# Side-chain preferences of a minibinder against a bacterial DUF5130 protein

The binder covers a surface of a bacterial DUF5130 domain-containing protein where an exposed β-strand runs beside a helix. The binder's third strand pairs with this target strand, while its first two strands face the helix, which carries both aliphatic and charged side chains. Short helical segments and loops border the site.

Target sequence: MELVAAGDLSSRERADLDKAIRAAEQSCRFEFSVFIGGAEGDSRVYARRLHASLVAPNRSILVMVDPTARVIEVVTGPEVRRHLTDREVELSVLAIQTDFAANDFVGGLKRGIAMLAEHARPQNTLHVGS

Starting minibinder, 65 residues: MKIKEVRKAIPLDDRRVRLTAIDEDGNAAVREFKFDPGKMRRIREYAENSTEEELRKAVLEILKE

Backbone model:
Amino acid sequence: MELVAAGDLSSRERADLDKAIRAAEQSCRFEFSVFIGGAEGDSRVYARRLHASLVAPNRSILVMVDPTARVIEVVTGPEVRRHLTDREVELSVLAIQTDFAANDFVGGLKRGIAMLAEHARPQNTLHVGS
Amino acid sequence: MKIKEVRKAIPLDDRRVRLTAIDEDGNAAVREFKFDPGKMRRIREYAENSTEEELRKAVLEILKE
């Protein structure tokens, strides 16, 4: 499947993405924002600027995707980083990249968001092995 | 980011709405926007009393204010 431009998402795909974001926020109580489009300049720098513009960046996770350049950036706020390590973010990005390579753009976003939320989810001692 | 189109608007609480929006360059964003209480009241009234299309158009106009 060819790369999907931001404006080409169907009604169903938009609804699926919104549902995935809502589920993730309910699970981990952090905020998710998604940007699909081209970065201006260096993609990491641009993603950090987008993240800083959010309503509550401290508690926000931004997933930025440039489908044409096949770039994925994930930026997390300080409160998020108390629960979600850089390694866990890297694993989630890898999963999204793998799904993009298989031409499953929306599925990759949904899975990546779900993984980030699961790792960021507050857990009680019964769920933590140590 | 200049918003060209609002594709979906979901009120979250008394100040925030999650928007799915397209900007003038064709980029898409799903993110929260904060509105002052007067604008938020107008948005909630549309969400309760109008079609989804009317809500989306109203939110786009309110963003321009």

All structures here are modelled, and every effect on binding is a prediction drawn from them, not a measurement. Each variant carries one replacement and is compared with its parent, the best design up to that point.

## The face of the target helix

Binder Arg7, on the first strand, lies against target Arg14 despite their shared positive charge. Changing arginine 7 to phenylalanine is a predicted loss. The variant cannot be placed reliably on the target, so its contacts offer no explanation; removing the like-charge pair is evidently not enough in this parent.

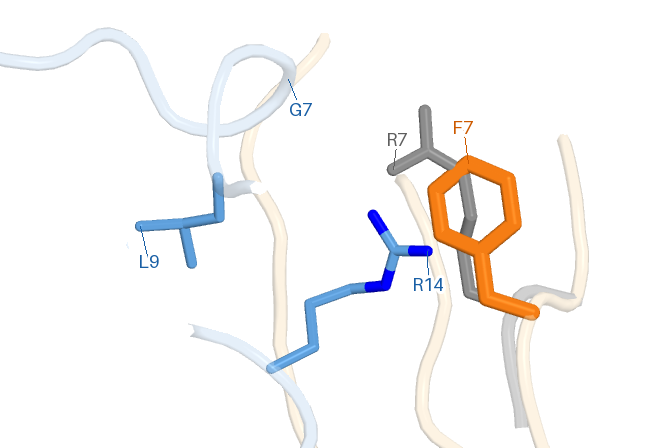
Arginine 7 to phenylalanine, laid onto the parent's pose near target Gly7, Leu9 and Arg14, with the old side chain gray, the new one orange and target residues blue. Throughout, dashed lines are the polar contacts of just the one model drawn; the discussion ignores those that don't recur across predictions.

Farther along that strand, binder Ile10 grazes target Asp18. The replacement of isoleucine 10 to alanine ranks worse and leaves the binding geometry uncertain. So marginal a contact hardly explains the loss, although a β-branched residue may support the strand better than alanine does.

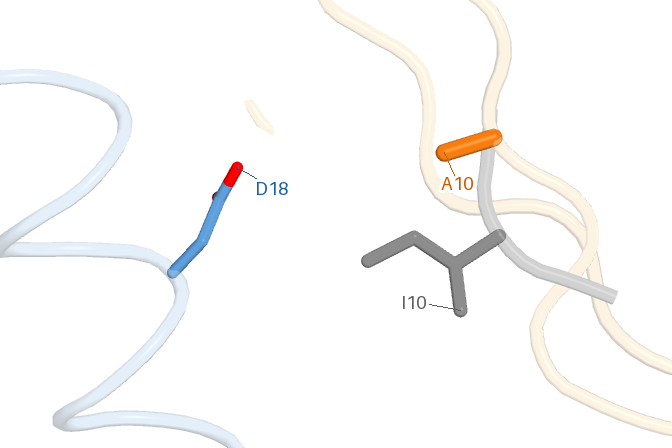
Isoleucine 10 to alanine, beside target Asp18.

Binder Val30 pairs through its backbone with target Val34 and rests its side chain on target Ile21. With valine 30 to isoleucine, the design is more likely to bind, by the model, and becomes the parent. Ile30 keeps both contacts and also reaches target Leu17. The added methyl group probably fills hydrophobic space between strand and helix, outweighing the loss of a salt bridge from binder Lys8 to target Asp18.

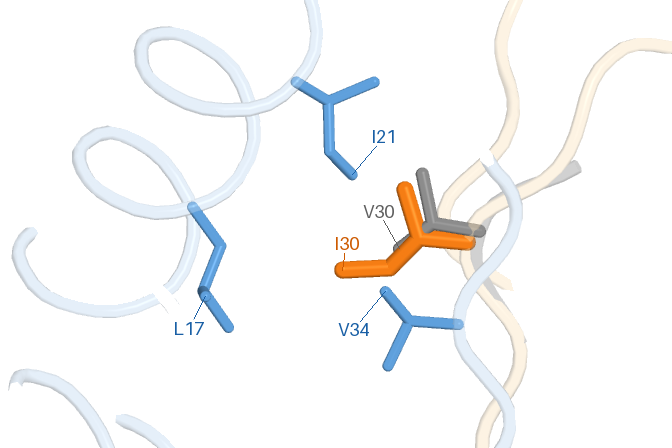
Valine 30 to isoleucine, with target Leu17, Ile21 and Val34.

## Along the paired strand

Binder Glu32 touches target Glu31 and lies near Glu25, an acid among acids. Changing glutamate 32 to tyrosine is predicted to be tolerated, without advantage, and the parent stays. The tyrosine hydrogen-bonds to target Glu25 and lies against Glu25, Glu31 and Val55, while binder Ile10 loses contact with target Asp18. Better-looking local chemistry thus need not improve the interface as a whole.

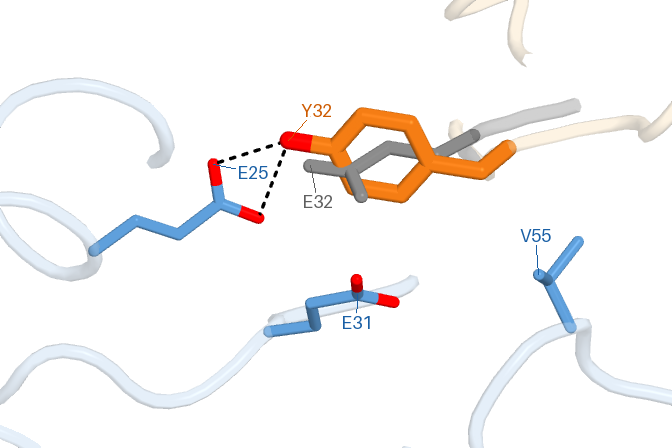
Glutamate 32 to tyrosine, with target Glu25, Glu31 and Val55.

The adjacent binder residue, Arg31, leans on target Leu54. For arginine 31 to asparagine, the predicted effect is strongly negative, and no dependable complex emerges. The much shorter side chain probably cannot span the distance to this target loop.

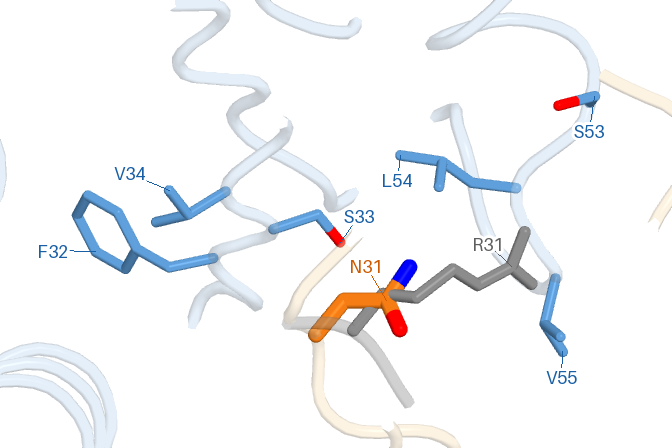
Arginine 31 to asparagine, near target Phe32 to Val34 and Ser53 to Val55.

Binder Asn27 fits against target Phe35 and Gly37 and hydrogen-bonds to the backbone of Gly38. Changing asparagine 27 to histidine makes binding less likely, by the model, with no well-defined placement. The ring can form hydrogen bonds, but may not match the amide's size and geometry so close to the target backbone.

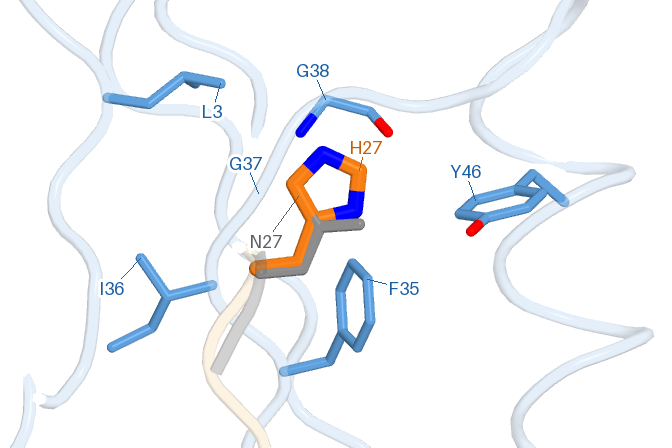
Asparagine 27 to histidine, near target Phe35, Ile36, Gly37 and Gly38.

## The charged side of the helix

Binder Leu12 makes only glancing contact with target Arg22. The replacement of leucine 12 to asparagine brings a large predicted loss and an unresolved binding mode. The original contact does not account for this; one possibility is that leucine stabilizes the binder's own fold.

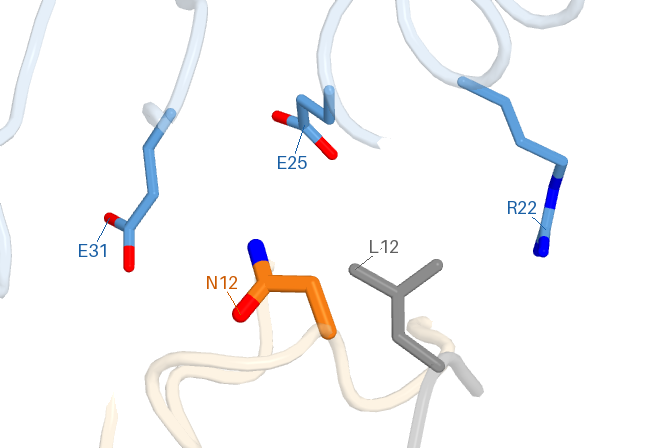
Leucine 12 to asparagine, laid onto the parent's pose near target Arg22, Glu25 and Glu31.

On the second strand, binder Arg18 crosses target Ile21 and forms a salt bridge with Glu25, close to the like charge of Arg22. Changing arginine 18 to tryptophan is predicted to be severely damaging. No reliable arrangement is obtained, plausibly because a neutral side chain cannot supply the salt bridge.

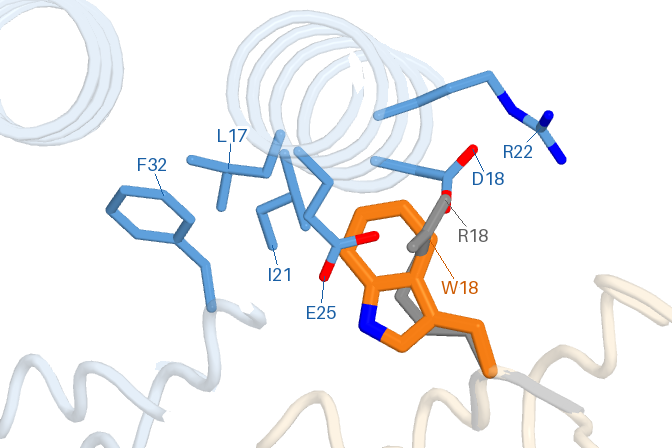
Arginine 18 to tryptophan, superimposed on the parent's pose near target Asp18, Ile21, Arg22 and Glu25.

## The ends of the paired strand and the adjoining helix

Binder Ala28 shares a backbone hydrogen bond with target Ile36 and touches Ala6. The variant with alanine 28 to phenylalanine ranks better and is carried forward. Both contacts persist, and the ring also meets target Leu9, Arg14 and Ile36, although binder Ile10 parts from target Asp18. Phenylalanine appears to fill a largely nonpolar recess that a methyl group leaves open.

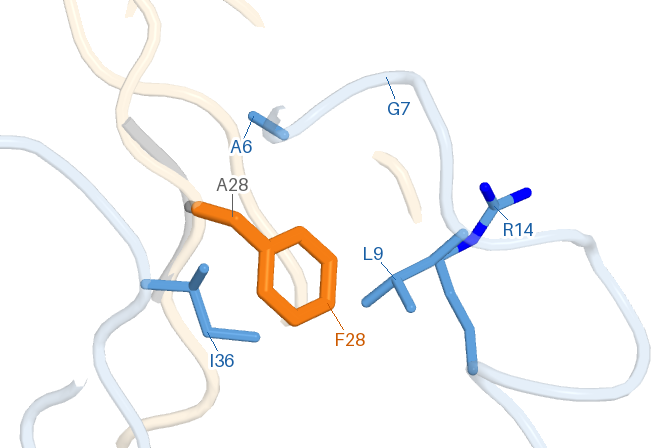
Alanine 28 to phenylalanine, among target Ala6, Gly7, Leu9, Arg14 and Ile36.

At the other end of the strand, binder Lys34 lies along target Val55. Changing lysine 34 to valine has a negative predicted effect. The valine still touches Val55, so the contacts leave the difference unexplained, though a long, flexible side chain may suit this edge better.

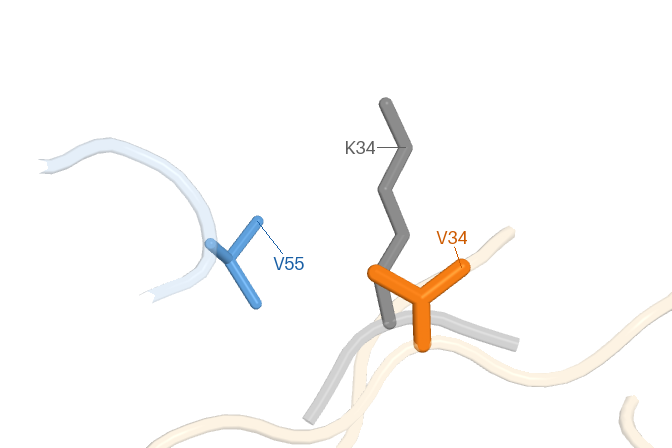
Lysine 34 to valine, beside target Val55.

In the current parent, binder Arg18 forms salt bridges with target Asp18 and Glu25, still near Arg22. With arginine 18 to valine, the design ranks far worse and has no trustworthy placement. Since small and large neutral residues both fare badly, arginine's charge and reach are the likely requirements.

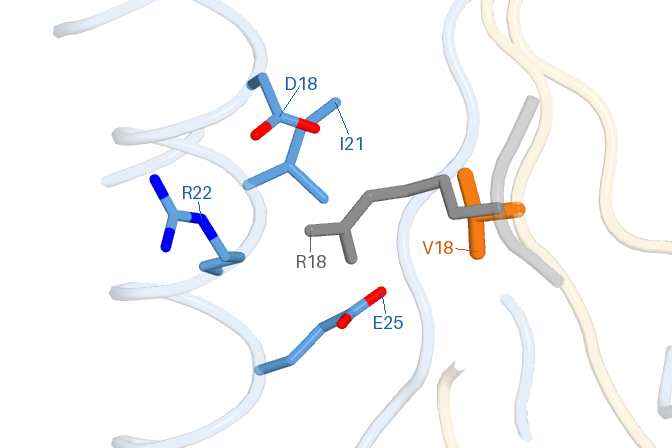
Arginine 18 to valine, laid onto the parent's pose near target Asp18, Ile21, Arg22 and Glu25.

Binder Arg7 now sits near the positive charge of target Arg14 without lying against it. Changing arginine 7 to alanine leaves the ranking essentially unchanged and is not retained. Alanine only brushes Arg14, which suggests that the binder's arginine contributes little on balance and that removing its charge gains little.

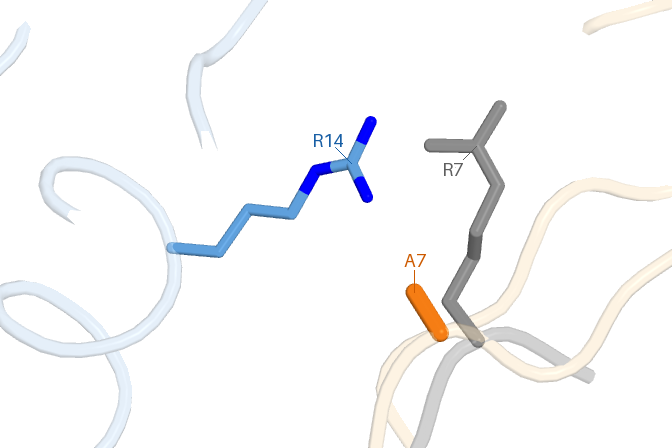
Arginine 7 to alanine, beside target Arg14.

## The loops flanking the target strand

In this parent, binder Arg31 touches target Leu54 and hydrogen-bonds to both the backbone and side chain of Ser53. The replacement of arginine 31 to aspartate makes binding far less likely, by the model, and the complex is poorly defined. Aspartate reverses the charge, but neutral asparagine also ranks far worse, so the loss of a long hydrogen-bond donor is the simpler inference.

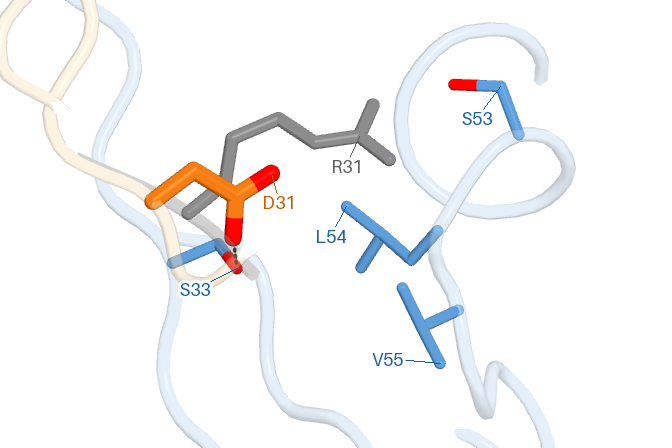
Arginine 31 to aspartate, with target Ser33, Ser53, Leu54 and Val55.

Binder Asn27 still bonds to the backbone of target Gly38, alongside Phe35 and Gly37. Changing asparagine 27 to leucine is a large predicted loss, with no credible bound structure. Leucine is similar in size but has no side-chain hydrogen-bonding group. Taken with histidine, it points to a need for a compact polar residue.

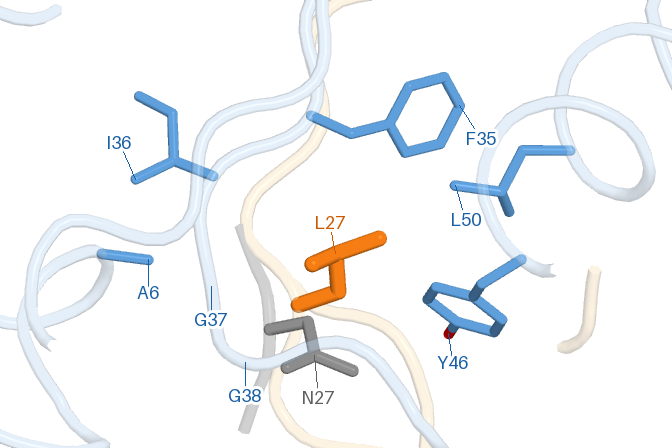
Asparagine 27 to leucine, near target Phe35, Gly37, Gly38, Tyr46 and Leu50.

The replacement of lysine 34 to tyrosine again alters the binder side chain resting on target Val55. It is predicted to be highly damaging, and the binder's position becomes uncertain. Valine and tyrosine both remove flexibility and a positive charge, either of which might matter, and the ring may also be harder to accommodate.

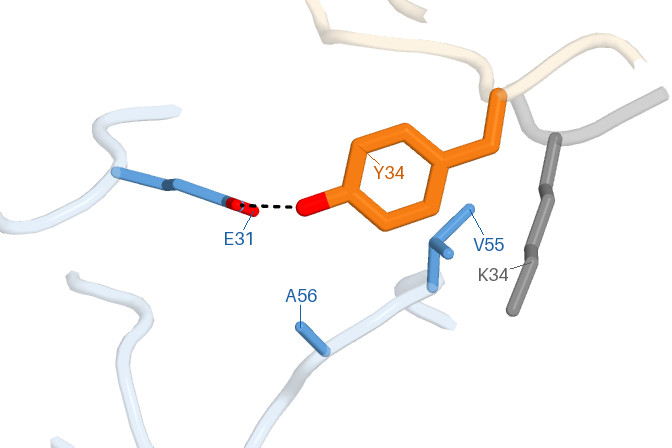
Lysine 34 to tyrosine, with target Glu31, Val55 and Ala56.

## Arginines at the rim

Binder Arg7 remains near target Arg14, in a parent that carries Ile30 and Phe28. Here, arginine 7 to phenylalanine is a large predicted gain, and the variant becomes the parent. The ring lies against Arg14, a favorable pairing of an aromatic group with a cation. Because alanine makes no difference, the ring probably matters more than the removal of charge. The same replacement ranks worse in the starting design; Phe28, which also touches Arg14, may help to seat it, but no variant separates that influence from Ile30's.

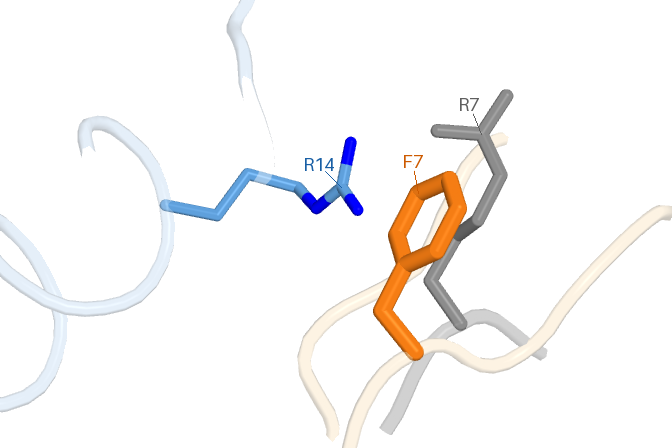
Arginine 7 to phenylalanine, beside target Arg14.

Across the site, binder Arg16 forms a salt bridge with target Glu31, touches Val55 and approaches the like charge of Arg59. The variant with arginine 16 to tyrosine ranks worse. Only the Val55 contact survives, suggesting that the salt bridge is worth more than relief from the repulsion.

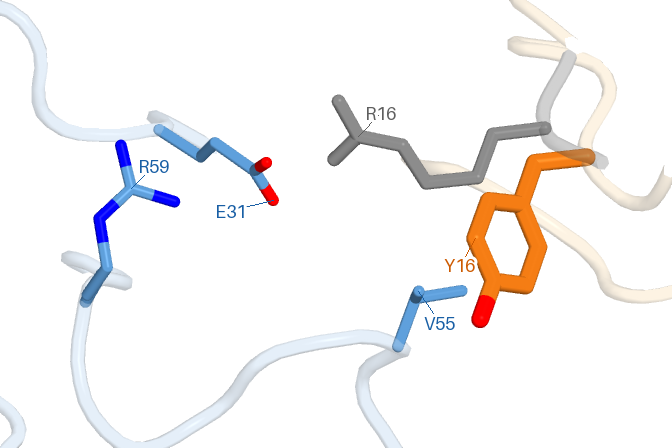
Arginine 16 to tyrosine, with target Glu31, Val55 and Arg59.

## Beside the target's amino-terminal segment

Binder Ile22 skims target Ala6 and Gly7. Changing isoleucine 22 to leucine is predicted to be neutral, and the parent is kept. Leucine makes the same faint contacts, while elsewhere binder Lys8 comes near the like charge of target Arg22. This peripheral position seems indifferent to the choice between the two isomers.

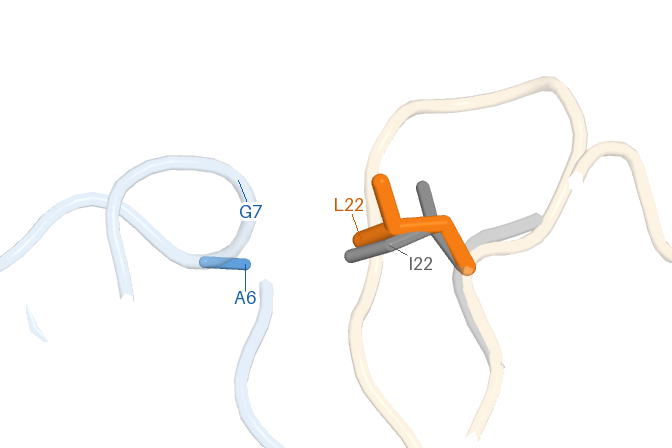
Isoleucine 22 to leucine, beside target Ala6 and Gly7.

Binder Phe28 nestles among target Ala6, Leu9, Arg14 and Ile36. For phenylalanine 28 to leucine, the predicted effect is negative. Leucine keeps the backbone bond and side-chain contact with Ile36 but loses the others, and added contact between binder Ile30 and target Val34 does not compensate. Like alanine, it is probably too small for the recess.

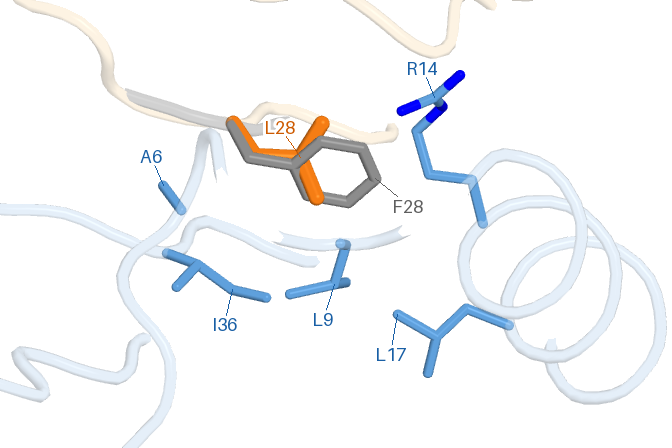
Phenylalanine 28 to leucine, among target Ala6, Leu9, Arg14, Leu17 and Ile36.

## The interface as a whole

The best design combines valine 30 to isoleucine, alanine 28 to phenylalanine and arginine 7 to phenylalanine. It ranks far better than the start, and its interface is predicted with confidence.

Final sequence: MKIKEVFKAIPLDDRRVRLTAIDEDGNFAIREFKFDPGKMRRIREYAENSTEEELRKAVLEILKE

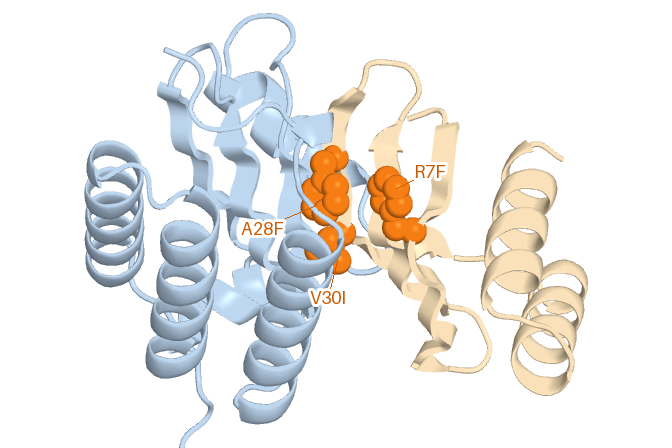
The final complex, with the target pale blue, the binder pale orange and side chains that differ from the start as orange spheres.

The predictions favor a binder strand that pairs with target Val34 and Ile36 and fills the adjoining nonpolar surface. Isoleucine at binder position 30 reaches target Leu17 and Ile21, and phenylalanine at 28 spans target Ala6, Leu9, Arg14 and Ile36. With both present, a further phenylalanine at 7 is favored against target Arg14.

Around this center, the predictions favor specific polar partners: binder Asn27 for the backbone of target Gly38, binder Arg31 for target Ser53, binder Arg18 for target Glu25, and binder Arg16 for target Glu31. Binder Leu12 and Lys34 are also preferred to the alternatives tried, as is Ile10 in the starting design, for less evident reasons, while positions 22 and 32 show some latitude. The changes predicted to be worth avoiding are shrinking the ring at 28, shortening the arginine at 31, and exchanging the amide at 27 or the salt-bridging arginines for aromatic or aliphatic side chains.